Side-chain changes in an antibody Fv against a molybdopterin synthase subunit

The target was the molybdopterin synthase sulfur carrier subunit from Pirellulaceae.

Target sequence: MKFNVLLFAGLRDAAGSDSIDVELTQPIVAGDLIQAIAVALPQAESLVRHSRLAIDGTYINSDGNVETSSAEFALIPPVSGG

Starting Fv, with the heavy (H:) and light (L:) chains each numbered sequentially: VH: QVQLQESGPGLVKPSETLSLTCTVSGFSLTSYSGHWVRQAPGKGLEWLGVITRSGKTKYNTPFTSRLTISVDTSKNQFSLKLSSVTAADTAVYYCARDDMFAMDHWGQGTLVTVSS VL: EIVLTQSPDFQSVTPKEKVTITCRASQSIIEILHWYQQKPDQSPKLLIKHASTLMSGIPSRFSGSGSGTDFTLTINSLEAEDAATYYCQQAESLPWTFGQGTKLEIK

Modelled complex:
Amino acid sequence: MKFNVLLFAGLRDAAGSDSIDVELTQPIVAGDLIQAIAVALPQAESLVRHSRLAIDGTYINSDGNVETSSAEFALIPPVSGG
Amino acid sequence: QVQLQESGPGLVKPSETLSLTCTVSGFSLTSYSGHWVRQAPGKGLEWLGVITRSGKTKYNTPFTSRLTISVDTSKNQFSLKLSSVTAADTAVYYCARDDMFAMDHWGQGTLVTVSS
Amino acid sequence: EIVLTQSPDFQSVTPKEKVTITCRASQSIIEILHWYQQKPDQSPKLLIKHASTLMSGIPSRFSGSGSGTDFTLTINSLEAEDAATYYCQQAESLPWTFGQGTKLEIK
């Protein structure tokens, strides 16, 4: 399954793009997507691993099931000052 | 400079469609999501829905059958259509952008009155 | 949907006093809670994002705290210009929801 994951702030800067594509095979949990992005963006690995995934505007835990690639995926980095 | 501006008719007849446009500048709708929020006179804020930078829409539950949000990225505009309006839809309508799920910039608002 | 309950609904305050406004969520929203200020006849203004991060240009007398279900906005030394209605808003999940608002007036 191919996923397009929206990027923000330092993640966007590191990727040079507003999004990143990753490909994964079921079964998939949110942590697998984060891991795939960390591999695809080694220059921002720490930032990726401290980021949270949101699916269709709702935050999901790293063990949450990902059953479709047709939703909107966003990787939200930590807010500065926190 | 990030700016949002609502425009559209201030008076709409009951049962008709309320139609508003938000014109944005200083950012691209391919990079930020657009939101609609309303406030009935003397009341609180009510989130209506979003059009995301990938073009997906999500609507607040009471509006799923009546609300359409659309985008024209080439014009830096996103729009709201609310069908079958009643007096309960009289409100100030705001457009806003979000960054990392926080609505950091808002339009000035436009009052829409639903009256015969 | 996540309900946010603010307290108090209304408060009349004297300048220089400390003001505390609370927001309680019907379920955990982690720290994905924002505070907005709305002055009369103006659009809302984002003051604090993610419970505690002060937006650029907002005076340091404003602060936010909390996580899970209980959140607080504090104005340490109230200024006359702080007379407004304050809203909390959760963005942990769609649909996004606002608290009912807290109106502050200057005595």
């Amino acid at each position: 399954m191919k996923f397009n994951v929206l990027l923000f702030a330092g993640l966007r800067d590191a990727a040079g793009s507003d999004s990143i594509d990753v490909e994964l095979t079921q079964p998939i949990v949110a942590g697998d997507l984060i891991q795939a992005i960390a591999v695809a963006l080694p220059q921002a690995e720490s930032l990726v691993r401290h980021s949270r995934l949101a699916i269709d505007g709702t935050y999901i835990n790293s063990d949450g099931n990902v059953e479709t690639s047709s939703a909107e995926f966003a990787l939200i980095p930590p807010v500065s000052g926190g | 400079q990030v700016q949002l501006q609502e425009s559209g008719p201030g008076l709409v007849k009951p049962s008709e469609t309320l139609s508003l446009t938000c014109t944005v500048s200083g950012f691209s709708l391919t990079s930020y999501s657009g939101h609609w929020v309303r406030q009935a006179p003397g009341k609180g804020l009510e989130w209506l829905g979003v059009i995301t930078r990938s073009g997906k829409t999500k609507y607040n539950t009471p509006f799923t059958s009546r609300l359409t949000i659309s985008v024209d990225t080439s014009k830096n505009q996103f729009s709201l259509k609310l069908s079958s309006v009643t007096a309960a839809d009289t409100a100030v309508y705001y457009c806003a952008r979000d960054d990392m799920f926080a609505m950091d910039h808002w339009g000035q608002g436009t009052l829409v009155t639903v009256s015969s | 949907e996540i309900v946010l309950t603010q307290s108090p609904d209304f408060q009349s305050v004297t300048p220089k006093e400390k003001v505390t406004i609370t927001c309680r969520a019907s379920q955990s929203i982690i720290e994905i809670l924002h505070w907005y200020q709305q002055k009369p006849d103006q659009s809302p203004k984002l003051l604090i994002k993610h419970a505690s991060t002060l937006m650029s240009g907002i005076p340091s007398r404003f602060s936010g705290s909390g996580s899970g279900t209980d959140f607080t906005l504090t104005i340490n030394s109230l200024e006359a210009e702080d007379a407004a209605t304050y809203y909390c808003q959760q963005a942990e999940s769609l649909p996004w929801t606002f608290g009912q608002g807290t109106k502050l007036e200057i005595k």

All structures and binding effects described here were predicted by computation, and none was measured.

1. H:M100R replaced a CDR-H3 methionine that lay against target Phe8, Ala9, Ile76 and Pro77. With the starting Fv as the parent sequence, the change lowered predicted affinity and was dropped. The mutant could not be placed reliably on the target. These neighbors were all nonpolar, so they probably offered little to compensate for burying a charge.

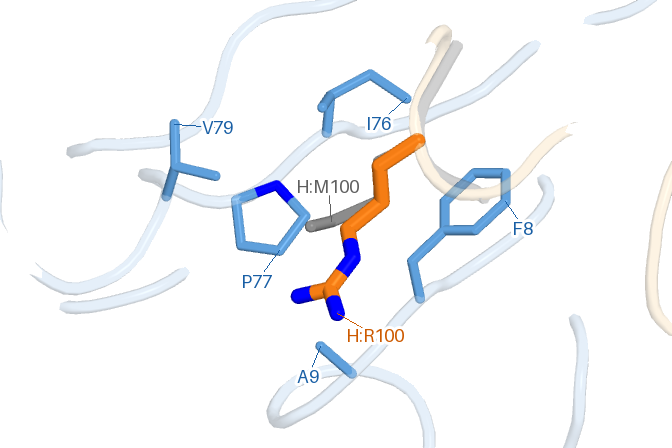
H:M100R overlaid on the parent's pose, with the old side chain gray, the new one orange, and target Phe8, Ala9, Ile76, Pro77 and Val79 blue. Each close-up shows one of several predicted models, with close polar atoms joined by dashes; the text goes by what most predictions agree on, which may be fewer bonds.

2. H:Y32F removed the hydroxyl from a CDR-H1 tyrosine that only grazed target Arg12. Carrying this change, the binder was predicted to attach about as firmly as the parent sequence, which was retained. Phenylalanine made no consistent contact with the target, suggesting that the hydroxyl had contributed little at this edge of the site.

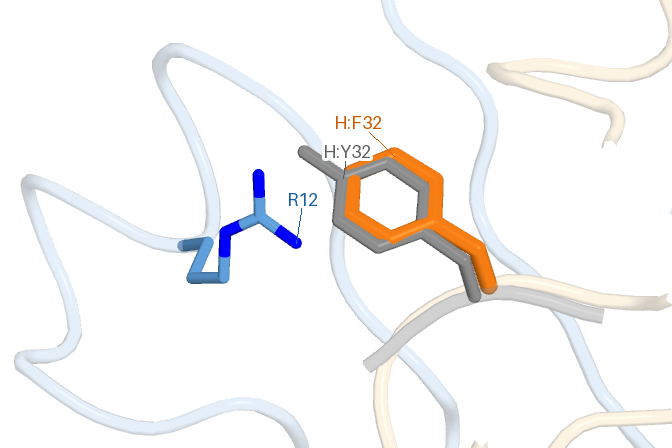
H:Y32F beside target Arg12.

3. L:S93N put an amide in place of a CDR-L3 serine that rested on target Thr58. The change was predicted to disfavor complex formation and was set aside. No dependable model of the complex emerged. Asparagine may have been too large for the space beside Thr58, although there were no reliable contacts to confirm this.

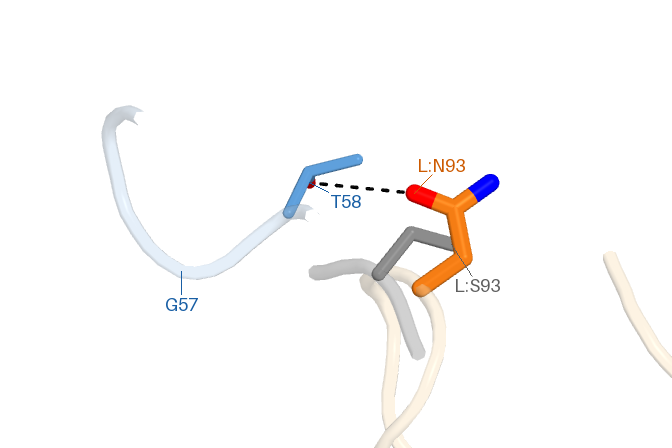
L:S93N with target Gly57 and Thr58.

4. H:T52N + H:F101V altered two loops. In CDR-H2, H:Thr52 had touched and hydrogen-bonded to target Glu72, while in CDR-H3, H:Phe101 had sat against target Ala54, Gly57, Tyr59 and Ile76. The mutant was expected to bind less avidly than the parent sequence and was not kept. Its binding geometry was uncertain. Valine probably could not cover the surface spanned by the aromatic ring, but the threonine replacement may also have contributed.

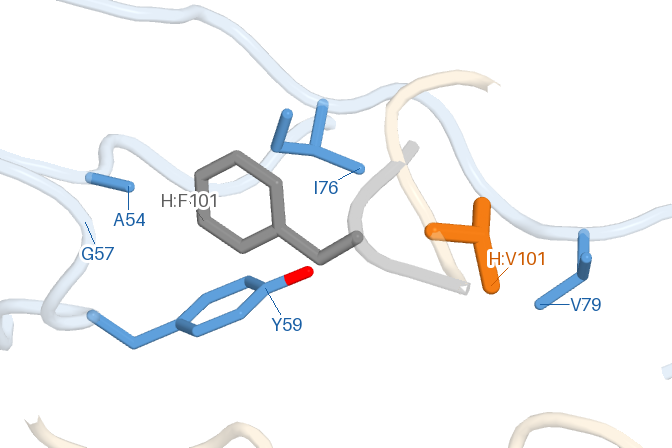
H:F101V overlaid on the parent's pose, among target Ala54, Gly57, Tyr59, Ile76 and Val79.

5. L:I32Y enlarged a CDR-L1 residue that leaned on target Tyr59. Judged against the parent sequence, it conferred essentially no change in predicted binding, and isoleucine stayed. The tyrosine still met Tyr59 and added a hydrogen bond to target Arg52, but the salt bridge from L:Glu31 to that arginine disappeared. One polar interaction may simply have been traded for another.

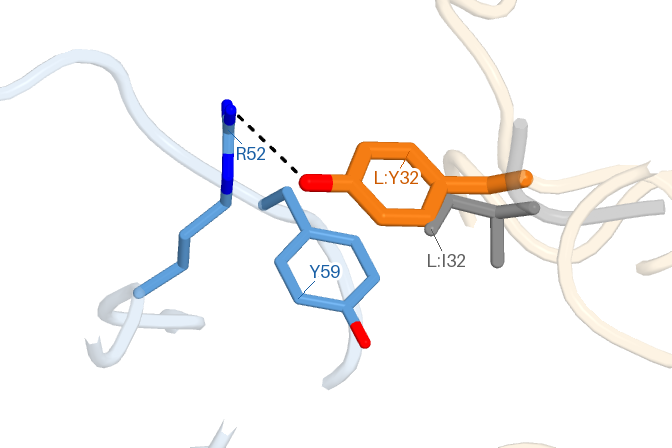
L:I32Y with target Arg52 and Tyr59.

6. H:K58S + L:S93N shortened a CDR-H2 lysine that lay along target Asp56 and again replaced the serine next to target Thr58. Relative to the parent sequence, the pair lowered computed affinity and was discarded. The model gave no trustworthy arrangement of the partners. Because L:S93N had been unfavorable alone, the result showed only that H:K58S did not rescue it.

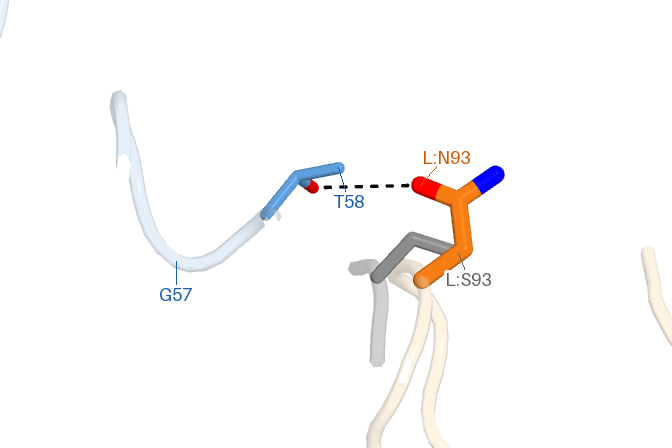
The L:S93N change of the double mutant, near target Gly57 and Thr58.

7. H:S31G removed the side chain of a CDR-H1 serine that hydrogen-bonded to target Asp18. With glycine there, the binder was expected to attach with roughly equal firmness, so the parent sequence stood. The bond was gone, and glycine merely brushed target Arg12. A peripheral hydrogen bond often yields little net energy because water can satisfy both partners, which may have applied here.

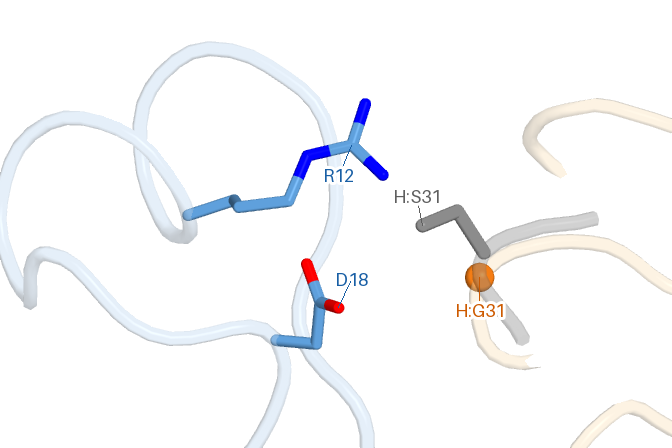
H:S31G with target Arg12 and Asp18.

8. L:S93Q + L:L94N changed adjacent CDR-L3 residues. The serine had contacted target Thr58, and the leucine had covered target Gly57 while its backbone hydrogen-bonded to Thr58. Together the changes disfavored complex formation in the prediction, and neither was carried forward. The mutant's position on the target remained unresolved. Crowding by glutamine and loss of the leucine's nonpolar surface were both plausible causes.

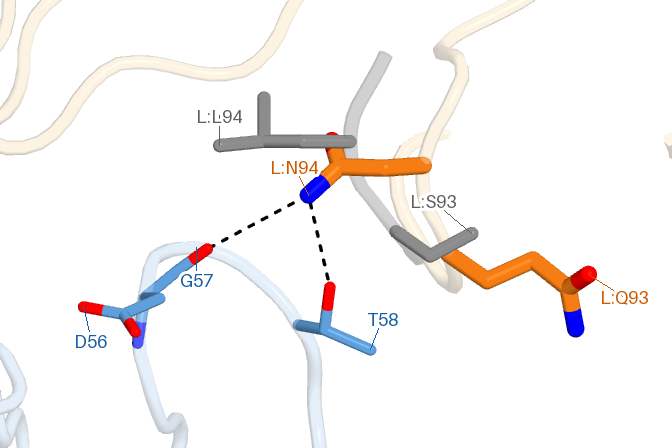
L:S93Q + L:L94N alongside target Asp56, Gly57 and Thr58.

9. L:I30H replaced a CDR-L1 isoleucine that scarcely reached target Arg52. The mutant was predicted to bind far more avidly than the parent sequence and became the new parent. Histidine both lay against Arg52 and hydrogen-bonded to it, and the arginine's salt bridge switched from L:Glu31 to L:Glu92. Elsewhere, H:Lys56 gained contact with target Ala71, while H:Arg53 lost its hydrogen bonds to the backbone of target Leu7 and Asp18. A neutral imidazole offers arginine a flat face and a hydrogen-bond acceptor, and isoleucine offers neither, which probably explained much of the gain.

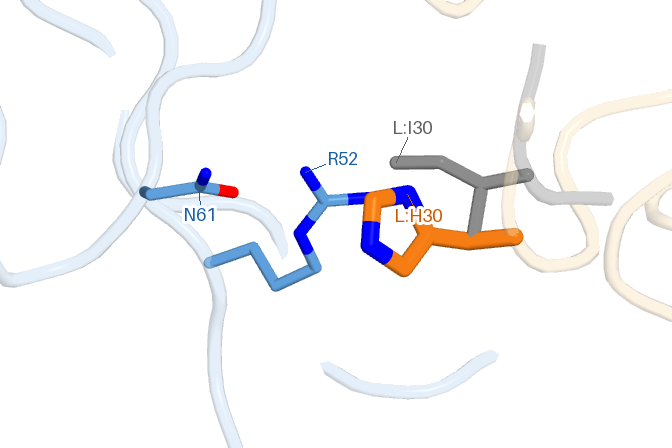
L:I30H with target Arg52 and Asn61.

10. L:L94T placed a smaller, β-branched residue where leucine had covered target Gly57 and bonded through its backbone to target Thr58. Compared with the parent sequence, it conferred greatly diminished predicted binding and was rejected. Yet threonine kept both interactions and added a hydrogen bond to Thr58. H:Arg53 also regained its bonds to the target backbone, although H:Lys56 left target Ala71. These contacts did not explain so large a loss.

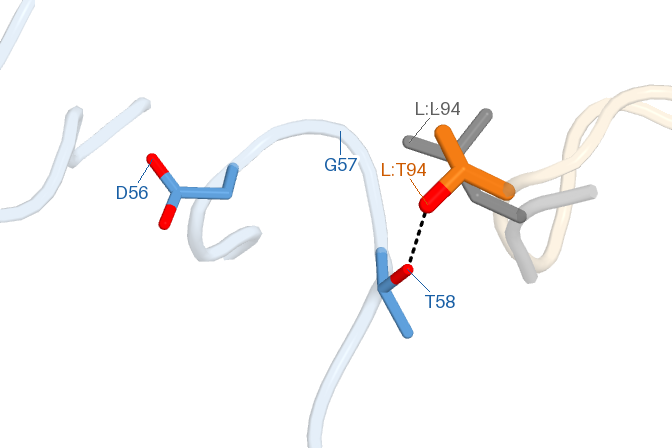
L:L94T beside target Asp56, Gly57 and Thr58.

11. H:T52F + H:M100E replaced the threonine bonded to target Glu72 and the methionine that now touched target Phe8, Ile76 and Pro77. The pair kept predicted affinity near that of the parent sequence and was not adopted. Phenylalanine gave up the hydrogen bond but spread over target Asp56, Gly57 and Glu72, whereas glutamate retained only Phe8. Among other shifts, H:Lys56 exchanged contacts with target Ser70 and Ala71 for packing against Asp56, and L:Lys49 left target Val79. A gain at one position may have offset a loss at the other, but neither change was tested alone.

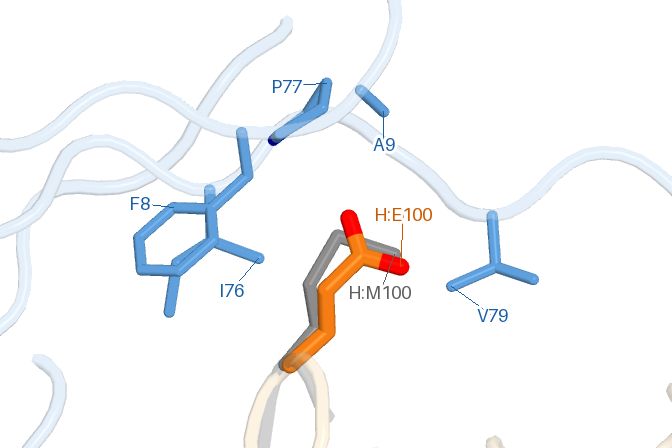
H:M100E among target Phe8, Ala9, Ile76, Pro77 and Val79.

12. L:I32E introduced an acidic side chain where isoleucine had leaned on target Tyr59. Carrying it, the binder was predicted to attach more firmly, and the change joined L:I30H in the parent sequence. Glutamate preserved the packing and hydrogen-bonded to Tyr59. L:Glu92 also settled against that tyrosine, while L:Lys49 lost contact with target Val79. Glutamate probably suited the site because its methylene groups could meet the ring while its carboxylate accepted a hydrogen bond and complemented the charge of nearby target Arg52.

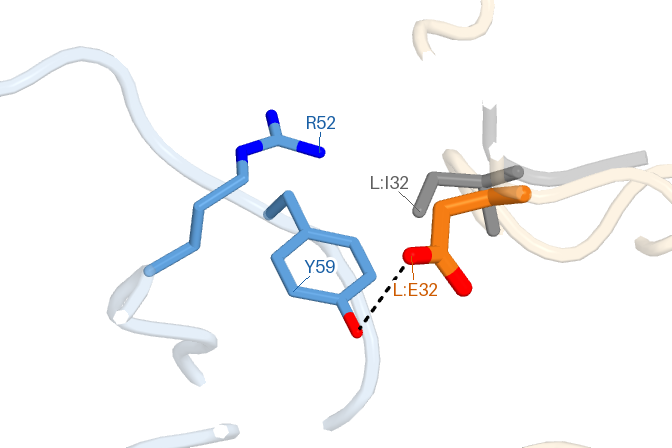
L:I32E with target Arg52 and Tyr59.

13. H:F101L + L:E32V put aliphatic residues in place of the ring that covered target Ala54, Gly57, Tyr59 and Ile76 and the glutamate that touched and bonded to Tyr59. The combination was predicted to disfavor complex formation strongly, leaving the parent sequence unchanged. No convincing bound structure was obtained. Both changes removed partners of Tyr59, which may have made the pair costly, though their shares could not be separated.

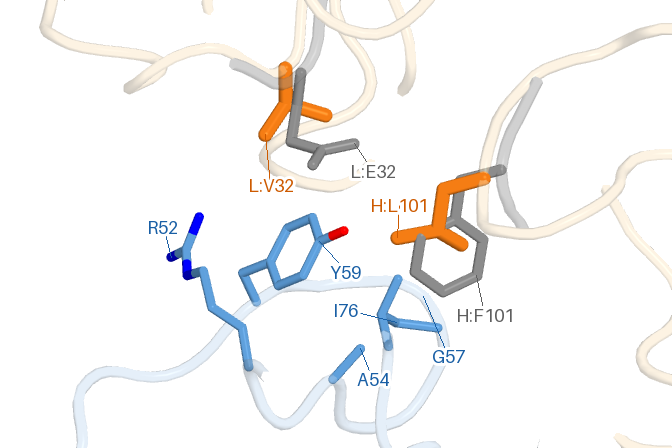
H:F101L + L:E32V with target Arg52, Ala54, Gly57, Tyr59 and Ile76.

14. L:L94H substituted an imidazole for the leucine side chain beside target Gly57 and Thr58. The mutant was expected to bind less avidly than the parent sequence, so leucine remained. Histidine still touched Gly57, but the backbone hydrogen bond to Thr58 was lost, as was the contact of H:Lys58 with target Asp56. Taken with the threonine mutant, this suggested that leucine's shape and nonpolar character fitted this target loop better than the polar replacements did.

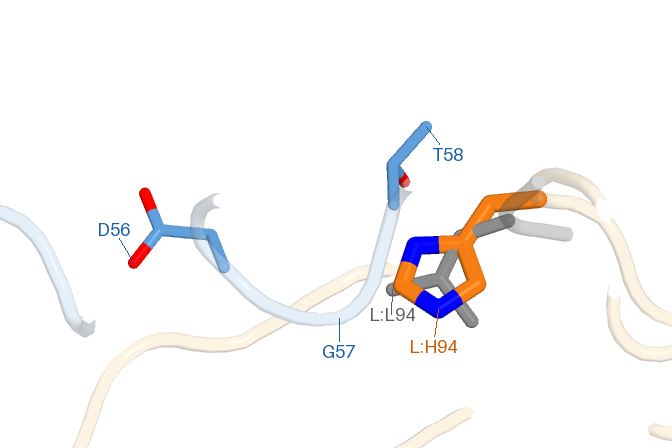
L:L94H near target Asp56, Gly57 and Thr58.

15. L:A91F + L:E92H changed two CDR-L3 residues. The alanine had made only glancing contact with target Tyr59, whereas the glutamate had packed against it, shared a backbone-to-backbone hydrogen bond with it and formed a salt bridge with target Arg52. Judged against the parent sequence, the pair conferred much weaker modelled binding and was dropped. The new contacts could not be assigned with confidence. Histidine lacked the negative charge for the salt bridge, and phenylalanine may have crowded Tyr59, so either could have been responsible.

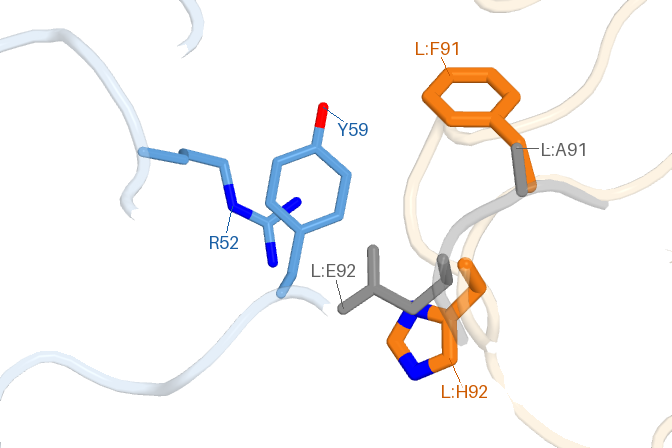
L:A91F + L:E92H with target Arg52 and Tyr59.

16. H:T52F + H:K56R altered two CDR-H2 residues. The threonine had touched and bonded to target Glu72, while the lysine in this parent only skimmed target Asp56, Ser70, Ala71 and Glu72. With the parent sequence as the baseline, the pair raised predicted affinity, and both changes were kept. Phenylalanine again covered target Asp56, Gly57 and Glu72. Arginine formed a salt bridge with Asp56, hydrogen-bonded to the Ser70 backbone and rested on Ala71, while L:Ser93 lost its contact with target Thr58. The broader ring and the guanidinium group, which can engage several acceptors at once, may both have helped, but neither effect was isolated.

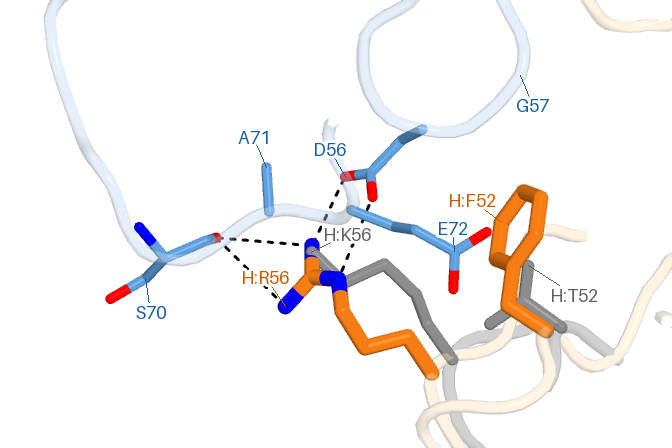
H:T52F + H:K56R with target Asp56, Gly57, Ser70, Ala71 and Glu72.

The best design of the series carried H:T52F + H:K56R + L:I30H + L:I32E. It was predicted to bind far better than the starting Fv, and its interface was modelled with confidence.

Final sequence: VH: QVQLQESGPGLVKPSETLSLTCTVSGFSLTSYSGHWVRQAPGKGLEWLGVIFRSGRTKYNTPFTSRLTISVDTSKNQFSLKLSSVTAADTAVYYCARDDMFAMDHWGQGTLVTVSS VL: EIVLTQSPDFQSVTPKEKVTITCRASQSIHEELHWYQQKPDQSPKLLIKHASTLMSGIPSRFSGSGSGTDFTLTINSLEAEDAATYYCQQAESLPWTFGQGTKLEIK

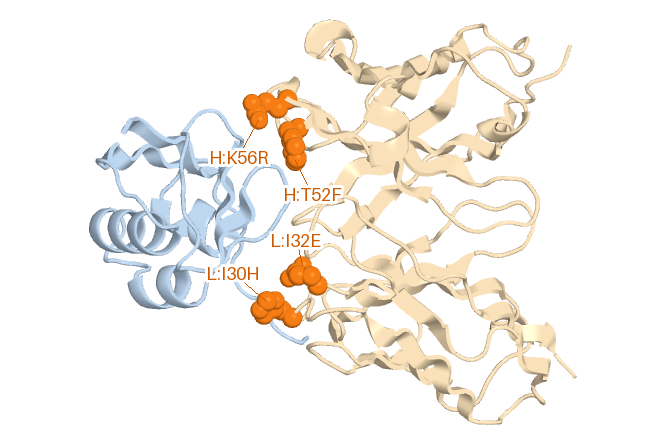
The whole final complex, with the target pale blue, the binder pale orange and the side chains that differ from the start shown as orange spheres.

For this target, the predictions favored a binder that surrounded target Arg52 and Tyr59 with polar side chains also able to pack. L:His30, the single change with the largest predicted gain, engaged Arg52, while L:Glu92 supplied a salt bridge to that arginine and a backbone bond to Tyr59. L:Glu32 was preferred to isoleucine beside Tyr59, although its hydrogen bond did not persist in the final model.

The target's nonpolar surface was matched by large hydrophobic residues: H:Phe101 over target Ala54, Gly57, Tyr59 and Ile76, and H:Met100 against target Phe8 and Pro77. L:His50 and L:Thr53 bordered target Val79. Around the target loop from Asp56 to Thr58, the predictions favored L:Leu94, the small L:Ser93, and the combination of aromatic H:Phe52 with basic H:Arg56, with H:Lys58 alongside.

The predictions argued against arginine at H:100, asparagine at L:93, and threonine or histidine at L:94, even where a hydrogen bond was added. They also disfavored the double mutants that shrank H:Phe101, and the one that enlarged L:Ala91 while removing the charge of L:Glu92. The small CDR-H1 changes at the rim of the site made little predicted difference.